# Design review: a minibinder against a bacterial DUF1993 domain-containing protein

The starting design was a 76-residue minibinder that rested on a bacterial DUF1993 domain-containing protein mainly through its first and fourth helices. All structures, and all verdicts on whether an edit helped or hurt binding, were computed rather than measured.

Target sequence: MSVSLDDAYVQTCLQILRALAGQLEKAEDHCKTAGVSPETLTEARLAPDMWPFAKQVFEAGHHSARAIEGVRAGLFGPELDPVPSDFPTLREQVAQSIATLEGVAPGELDAIADRDMRFEFKSHRMDFTVADFLLSFSLPNFFFHATTAYDLLRSQGVAIGKRDFLGQARGKA

Starting binder sequence: MKKLSEKNKWKLLSIAFRGMFWGPEAVEAEVDDFVKSAGLNKDNEESFDELIAEQPKALKTGSMKVIKRIRKLLKK

Here is the predicted structure of the unmutated complex.
């Protein structure tokens, strides 16, 4: 196999999370310069039944750093408890998620790729291998929430663009 | 008022979660079938409202369309 789970999952999530940390800084600066309360931005939603910006940012960490903890334990599930909606706490959460992913040893995930694990909420259960969970469930969810966070900031007038979302791609020199 | 069993509460919350996650249309037939097969009706409405009031805001927000459908089904 020429592509590892470290390359496909961990490094991909790190790239986007590092970019998200930058977006949080720009969003906070926007609030200061435009005279907008931080809560106006962190509580914004794309639709009444979609989660607010603060929860979208939290969910990017949930479907990256917390997914690592989940595959190690063999069990994952939703996090539905209230999340803080202040920029300092959001920045700290993203930084912690980055630190967790940086702590994954390069071969660690490949060593457990074929192990069974499950997602559960109440009577709902989905069974996966570790590899299939990370690549087909967690990573798509990660991008869904990270993209929604980006789109919320754009819709609220924050001066960011696709580069602020993508960050530093692993291009050849 | 007729109280929901713990088993039925768990099932309803599971359906609400999946509707939040996959979209309300993904669970539409399942919720319709479950309300019928479990014999749920207007006598359960108060118990259902109490169940929902206990839930975290993230679930209530994300599942609002499914919750609304369940309420409609309970009212016939």
């Amino acid at each position: 196999m020429s592509v590892s789970l470290d390359d496909a999952y961990v490094q991909t999530c790190l790239q986007i999370l590092r970019a998200l940390a930058g977006q949080l800084e720009k969003a906070e600066d926007h609030c200061k310069t435009a005279g907008v309360s931080p809560e106006t931005l962190t509580e914004a939603r794309l639709a009444p039944d979609m989660w607010p910006f603060a929860k979208q940012v939290f969910e990017a960490g949930h479907h990256s750093a917390r997914a690592i903890e989940g595959v190690r334990a063999g069990l994952f599930g939703p996090e539905l408890d209230p999340v803080p909606s202040d920029f300092p706490t959001l920045r700290e959460q993203v930084a912690q998620s980055i630190a967790t992913l940086e702590g994954v040893a390069p071969g660690e995930l490949d060593a457990i790729a074929d192990r069974d694990m499950r997602f559960e909420f109440k009577s709902h259960r989905m069974d996966f291998t570790v590899a299939d969970f990370l690549l087909s469930f967690s990573l798509p969810n990660f991008f869904f929430h990270a993209t929604t966070a980006y789109d919320l900031l754009r819709s609220q007038g924050v001066a960011i663009g696709k580069r602020d979302f993508l960050g530093q791609a692993r291009g050849k020199a | 008022m007729k109280k929901l069993s713990e088993k039925n509460k768990w099932k309803l919350l599971s359906i609400a979660f999946r509707g939040m996650f996959w979209g309300p249309e993904a669970v539409e037939a399942e919720v319709d079938d479950f309300v019928k097969s479990a014999g749920l009706n207007k006598d359960n409405e108060e118990s259902f409202d109490e169940l929902i009031a206990e839930q975290p805001k993230a679930l209530k927000t994300g599942s609002m369309k499914v919750i609304k459908r369940i309420r409609k089904l309970l009212k016939k």

Binder helix 1 lay along the target's strands and loop from Phe119 to Met126. Its Phe17 sat in a largely aromatic cluster, and its Phe21 reached target Phe137 and Asn141. Binder helix 4 and the adjoining Pro56 covered a second patch, formed by target Pro48, Asp49, Trp51 and Leu80. Each variant was compared with the baseline, meaning the best design up to that point.

## 1. Ser14→Thr and Lys65→Gln

In helix 1, Ser14 hydrogen-bonded to target Ser123 and the backbone of His124. In helix 4, Lys65 formed a salt bridge with target Asp49. Editing both brought a large predicted gain, and this variant became the baseline.

Thr14 bonded to the backbone of target Ser123 and packed against Ser123 and His124, while Gln65 only grazed Asp49. Binder Trp10 gained a hydrogen bond to target Ser123, binder Thr61 reached target Trp51, and binder Phe21 traded target Asn141 for Met126. Threonine's extra methyl group may have seated helix 1 more snugly, although this variant did not separate the two edits.

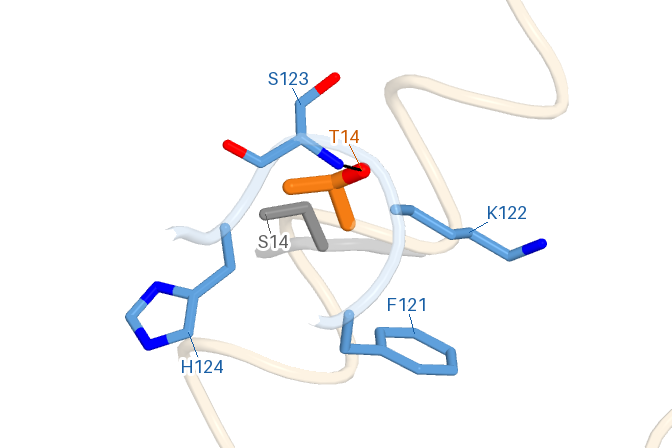
Ser14→Thr beside target Ser123 and His124, with the old side chain gray, the new one orange and target residues blue. Dashes in these pictures mark polar contacts in a single prediction; the text counts only contacts that most of the models share.

## 2. Phe21→Glu and Ala58→Ser

Phe21 in helix 1 lay against target Met126 and Phe137. Ala58 in helix 4 touched target Trp51 and Leu80, and its backbone hydrogen-bonded to Trp51. By the model, the variant was far less likely to bind.

It could not be placed reliably on the target. Both edits put polar groups against hydrophobic surfaces, so either could have been responsible.

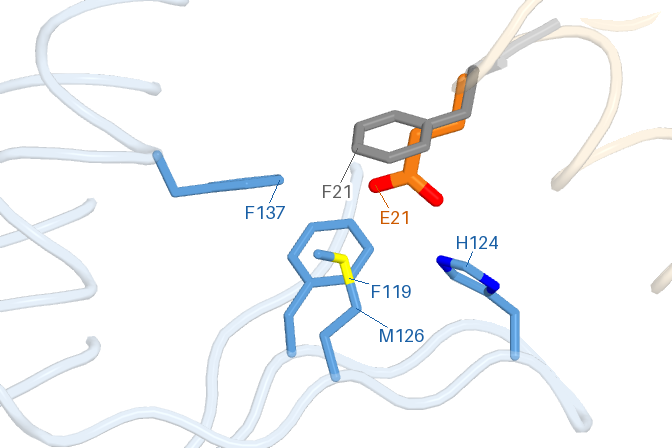
Phe21→Glu, laid onto the baseline pose, near target Met126 and Phe137.

## 3. Phe17→Tyr and Phe21→Met

Binder Phe17 nestled among target Pro78, Phe119, Phe121 and His124, and one turn along the helix, Phe21 met target Met126 and Phe137. Predicted binding was sharply reduced.

No dependable pose emerged. Tyrosine's hydroxyl may have been hard to bury in the cluster, but its effect could not be told apart from methionine's here.

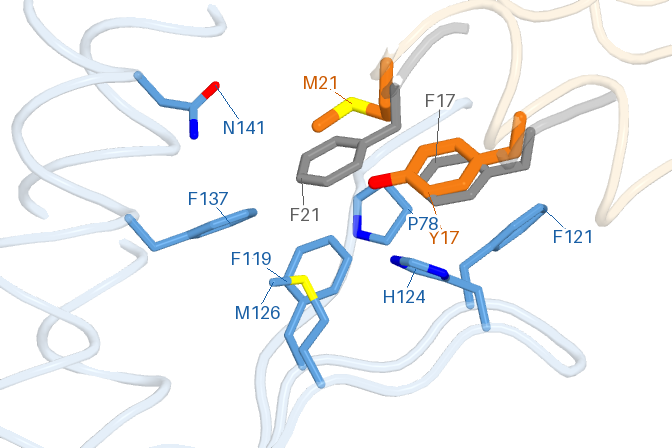
Phe17→Tyr and Phe21→Met among target Pro78, Phe119, Phe121, Met126 and Phe137.

## 4. Lys57→Tyr

Lys57, in binder helix 4, had no lasting contact with the target. The predicted effect of tyrosine was negative.

The new ring packed against target Pro52, so an added contact did not make a better design. The contacts leave the loss unexplained.

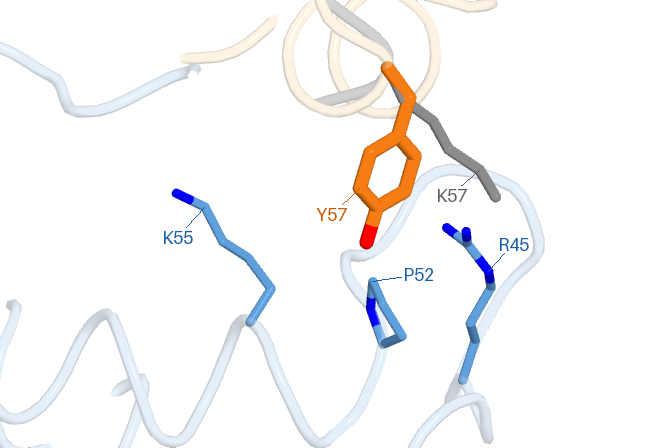
Lys57→Tyr near target Arg45, Pro52 and Lys55.

## 5. Gly62→Tyr

Gly62 in helix 4 only brushed target Asp49 and Trp51. Replacing it produced a large predicted loss.

The model found no convincing placement. Glycine probably let the helix approach this target loop closely, leaving no room for a ring.

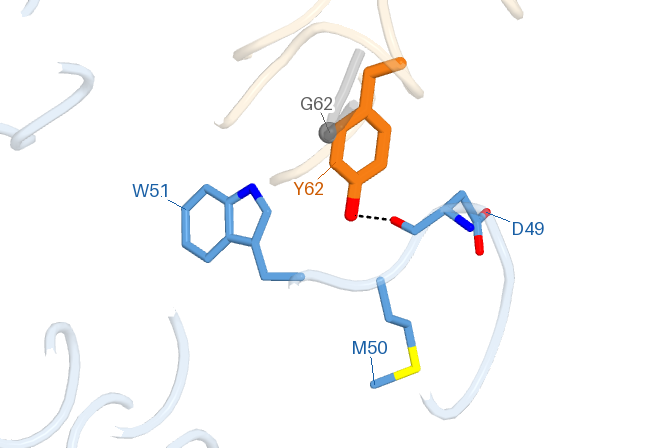
Gly62→Tyr beside target Asp49, Met50 and Trp51.

## 6. Ala58→Gly

Binder Ala58 rested on target Trp51 and Leu80, with a backbone hydrogen bond to Trp51. Without its methyl group, the design was much less likely to bind, by the model.

The binder's position became uncertain. Glycine can make the same backbone bond, so lost packing or a less stable helix 4 is the likelier cause.

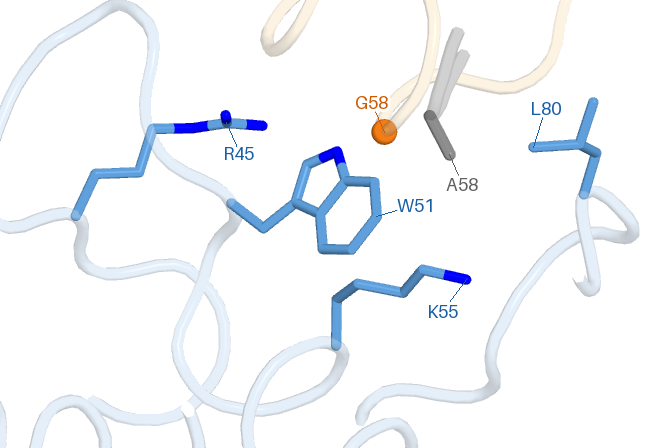
Ala58→Gly beside target Trp51 and Leu80.

## 7. Phe21→Asp

Binder Phe21 covered the hydrophobic side chains of target Met126 and Phe137. The predicted effect of aspartate was strongly negative.

There was no reliable pose to inspect. A short, charged side chain would pay to shed water here while offering little packing, which may also have applied to glutamate in variant 2.

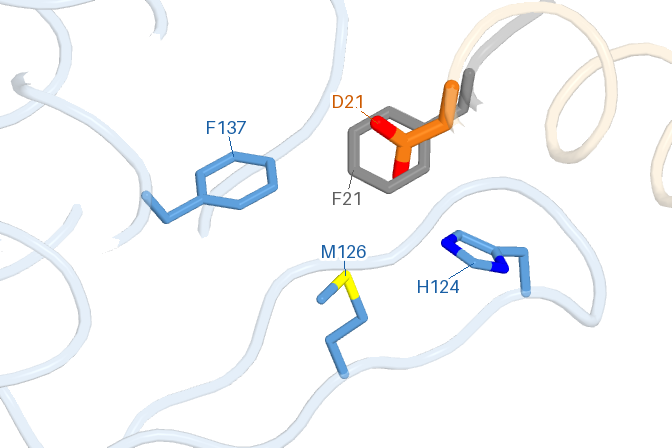
Phe21→Asp, laid onto the baseline pose, near target His124, Met126 and Phe137.

## 8. Leu13→Gln and Met64→Asn

Leu13 in helix 1 leaned on target Lys122, and Met64 in helix 4 lay across target Pro48 and Asp49. Together the edits greatly reduced predicted binding.

The complex could not be modelled with confidence. Both edits removed hydrophobic surface, and asparagine is also shorter than methionine and less suited to a helix, but neither edit was tested alone.

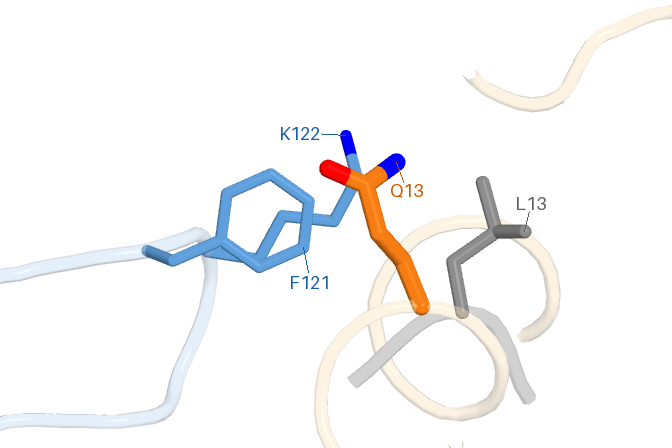
Leu13→Gln, laid onto the baseline pose, near target Phe121 and Lys122.

## 9. Phe17→Tyr and Trp22→Ser

In helix 1, Phe17 occupied the target's aromatic cluster and Trp22 touched target Met126. The result was a large predicted loss.

No trustworthy pose was found. Both variants carrying Tyr17 fared badly, which casts suspicion on its hydroxyl, though removing the broad tryptophan ring could also explain this one.

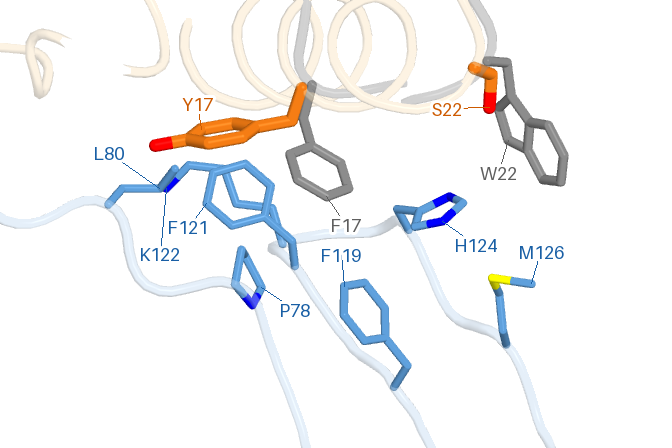
Phe17→Tyr and Trp22→Ser, laid onto the baseline pose, near target Pro78, Phe119, Phe121 and Met126.

## 10. Pro56→Trp

Pro56, in the binder loop leading into helix 4, sat against target Leu80. The model rated the tryptophan variant far less likely to bind.

Its contacts could not be assigned reliably. Proline may have held the loop in shape, or tryptophan may have been too bulky beside Leu80.

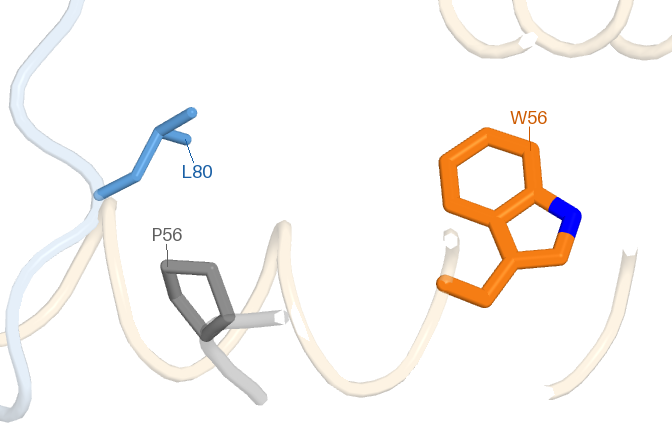
Pro56→Trp, laid onto the baseline pose, beside target Leu80.

## 11. Lys57→Glu

This edit reversed the charge of binder Lys57, which made no persistent target contact. Predicted binding improved, and Glu57 joined Thr14 and Gln65 in the baseline.

Glutamate made no persistent contact either, so contacts do not account for the gain. A negative charge may suit nearby target Arg45 and Lys55, or stabilize the start of helix 4. The neutral tyrosine of variant 4 would have offered neither benefit.

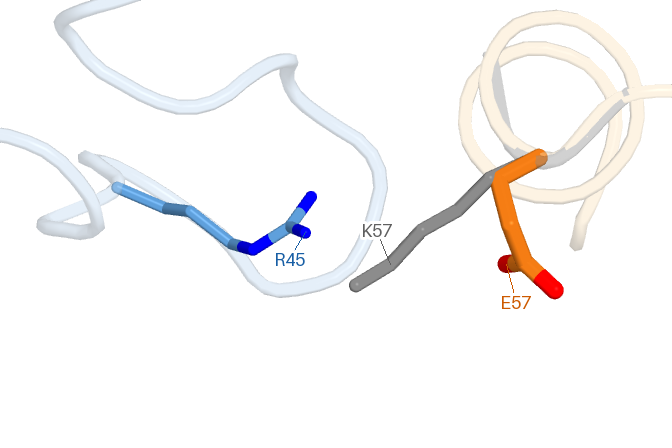
Lys57→Glu near target Arg45.

## 12. Phe17→Val

The ring of binder Phe17 spanned target Pro78, Phe119, Phe121 and His124. With valine, predicted binding was reduced.

Val17 reached only Phe121. Binder Phe21 shifted onto target Pro78 and Phe119, leaving Met126 and Phe137, and binder Met20 picked up target Leu80. Valine apparently underfilled the cluster, and the neighboring ring compensated at the expense of its own site.

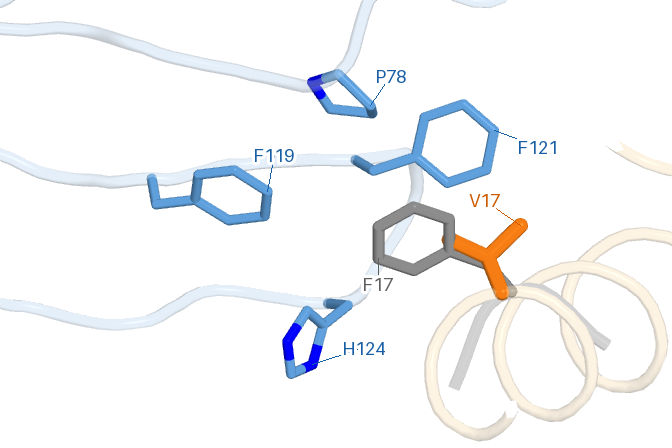
Phe17→Val among target Pro78, Phe119, Phe121 and His124.

## 13. Ala58→Trp and Thr61→Lys

In helix 4, Ala58 fitted against target Trp51 and Leu80, while Thr61 lay along target Asp49, Met50 and Trp51. The pair of edits had a strongly negative predicted effect.

The model could not settle on a pose. Larger side chains probably crowded this close-fitting patch, though the share of each is unknown. Every variant that replaced Ala58, with serine, glycine or tryptophan, had fared far worse.

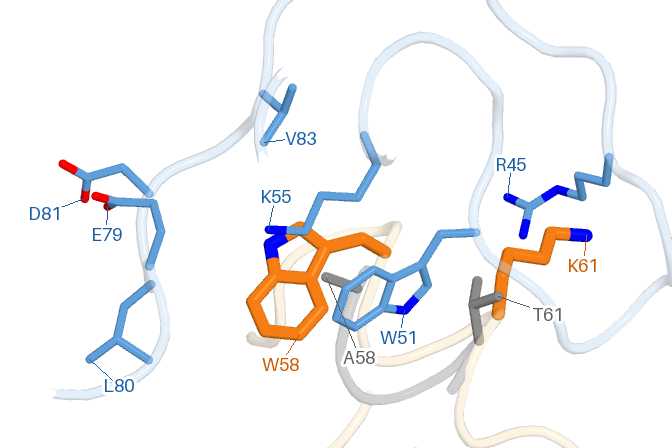
Ala58→Trp and Thr61→Lys near target Trp51, Lys55 and Leu80.

## 14. Leu13→Gln and Phe21→Met

Binder Leu13 touched target Lys122, and binder Phe21 touched target Met126 and Phe137. This variant was more likely to bind, by the model, and both edits entered the baseline.

Gln13 still lay against Lys122, while Met21 kept Phe137 but not Met126, so the contacts offer no clear explanation. Glutamine may suit a position beside lysine, and methionine preserves hydrophobic character, but neither can be credited alone. Both had appeared in losing pairs, which suggests that Tyr17 drove the loss in variant 3 and Asn64 that in variant 8, although the background also differed.

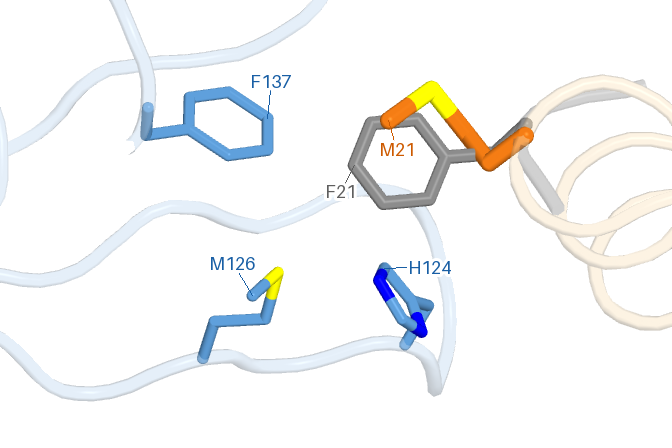
Phe21→Met near target His124, Met126 and Phe137.

## 15. Thr14→Ser and Trp22→Leu

Binder Thr14 bonded to the backbone of target Ser123 and packed against Ser123 and His124. Binder Trp22 covered target His124 and Met126. The edits led to a predicted loss, and the baseline was kept.

Ser14 hydrogen-bonded to the backbone and side chain of target Ser123 but lost the packing. Leu22 made no stable contact, and binder Trp10 lost its bond to Ser123. Thinner packing around His124 is a plausible cause, consistent with variant 1, though either edit could have contributed.

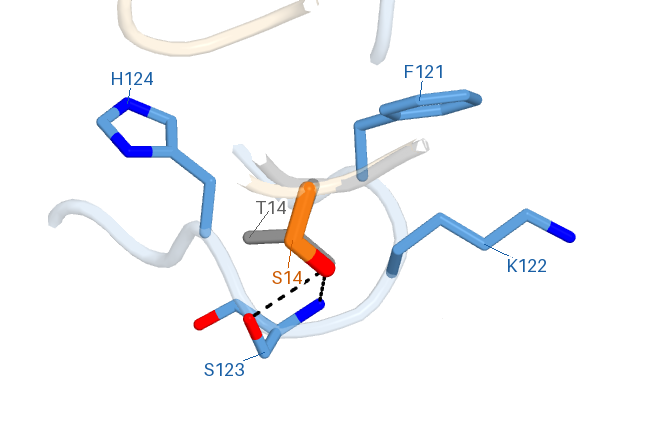
Thr14→Ser beside target Ser123 and His124.

## The final design

Variant 14 was the best overall, carrying Leu13→Gln, Ser14→Thr, Phe21→Met, Lys57→Glu and Lys65→Gln. Its predicted binding was far better than that of the starting design, and its interface was modelled with confidence.

Final binder sequence: MKKLSEKNKWKLQTIAFRGMMWGPEAVEAEVDDFVKSAGLNKDNEESFDELIAEQPEALKTGSMQVIKRIRKLLKK

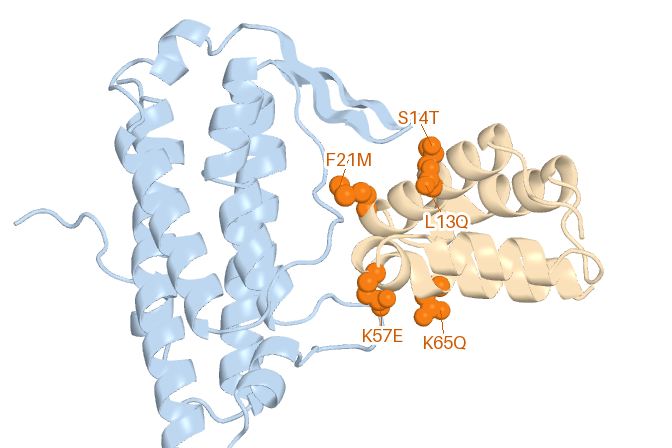
The final complex, with the target pale blue, the binder pale orange and side chains that differ from the start as orange spheres.

## What this target wants from a binder

Along binder helix 1, the predictions favor phenylalanine at position 17 to fill the site formed by target Pro78, Phe119, Phe121 and His124. They favor a hydrophobic side chain, methionine or phenylalanine, at 21 against target Phe137. Threonine at 14 and tryptophan at 22 appear to suit target Ser123, His124 and Met126, and glutamine is accepted at 13, although this evidence came from paired edits.

At the second patch, the predictions favor a close fit around target Trp51 and Leu80, with proline at binder position 56, alanine at 58 and glycine at 62. Binder Thr61 and Met64 are worth keeping, on less direct evidence. Glutamate is preferred at 57 despite making no steady contact, and the salt bridge from position 65 to target Asp49 appears dispensable.

The predictions argue against an acidic side chain at 21, a small one or probably tyrosine at 17, glycine at 58, and bulky rings at 56, 57, 62 and probably 58.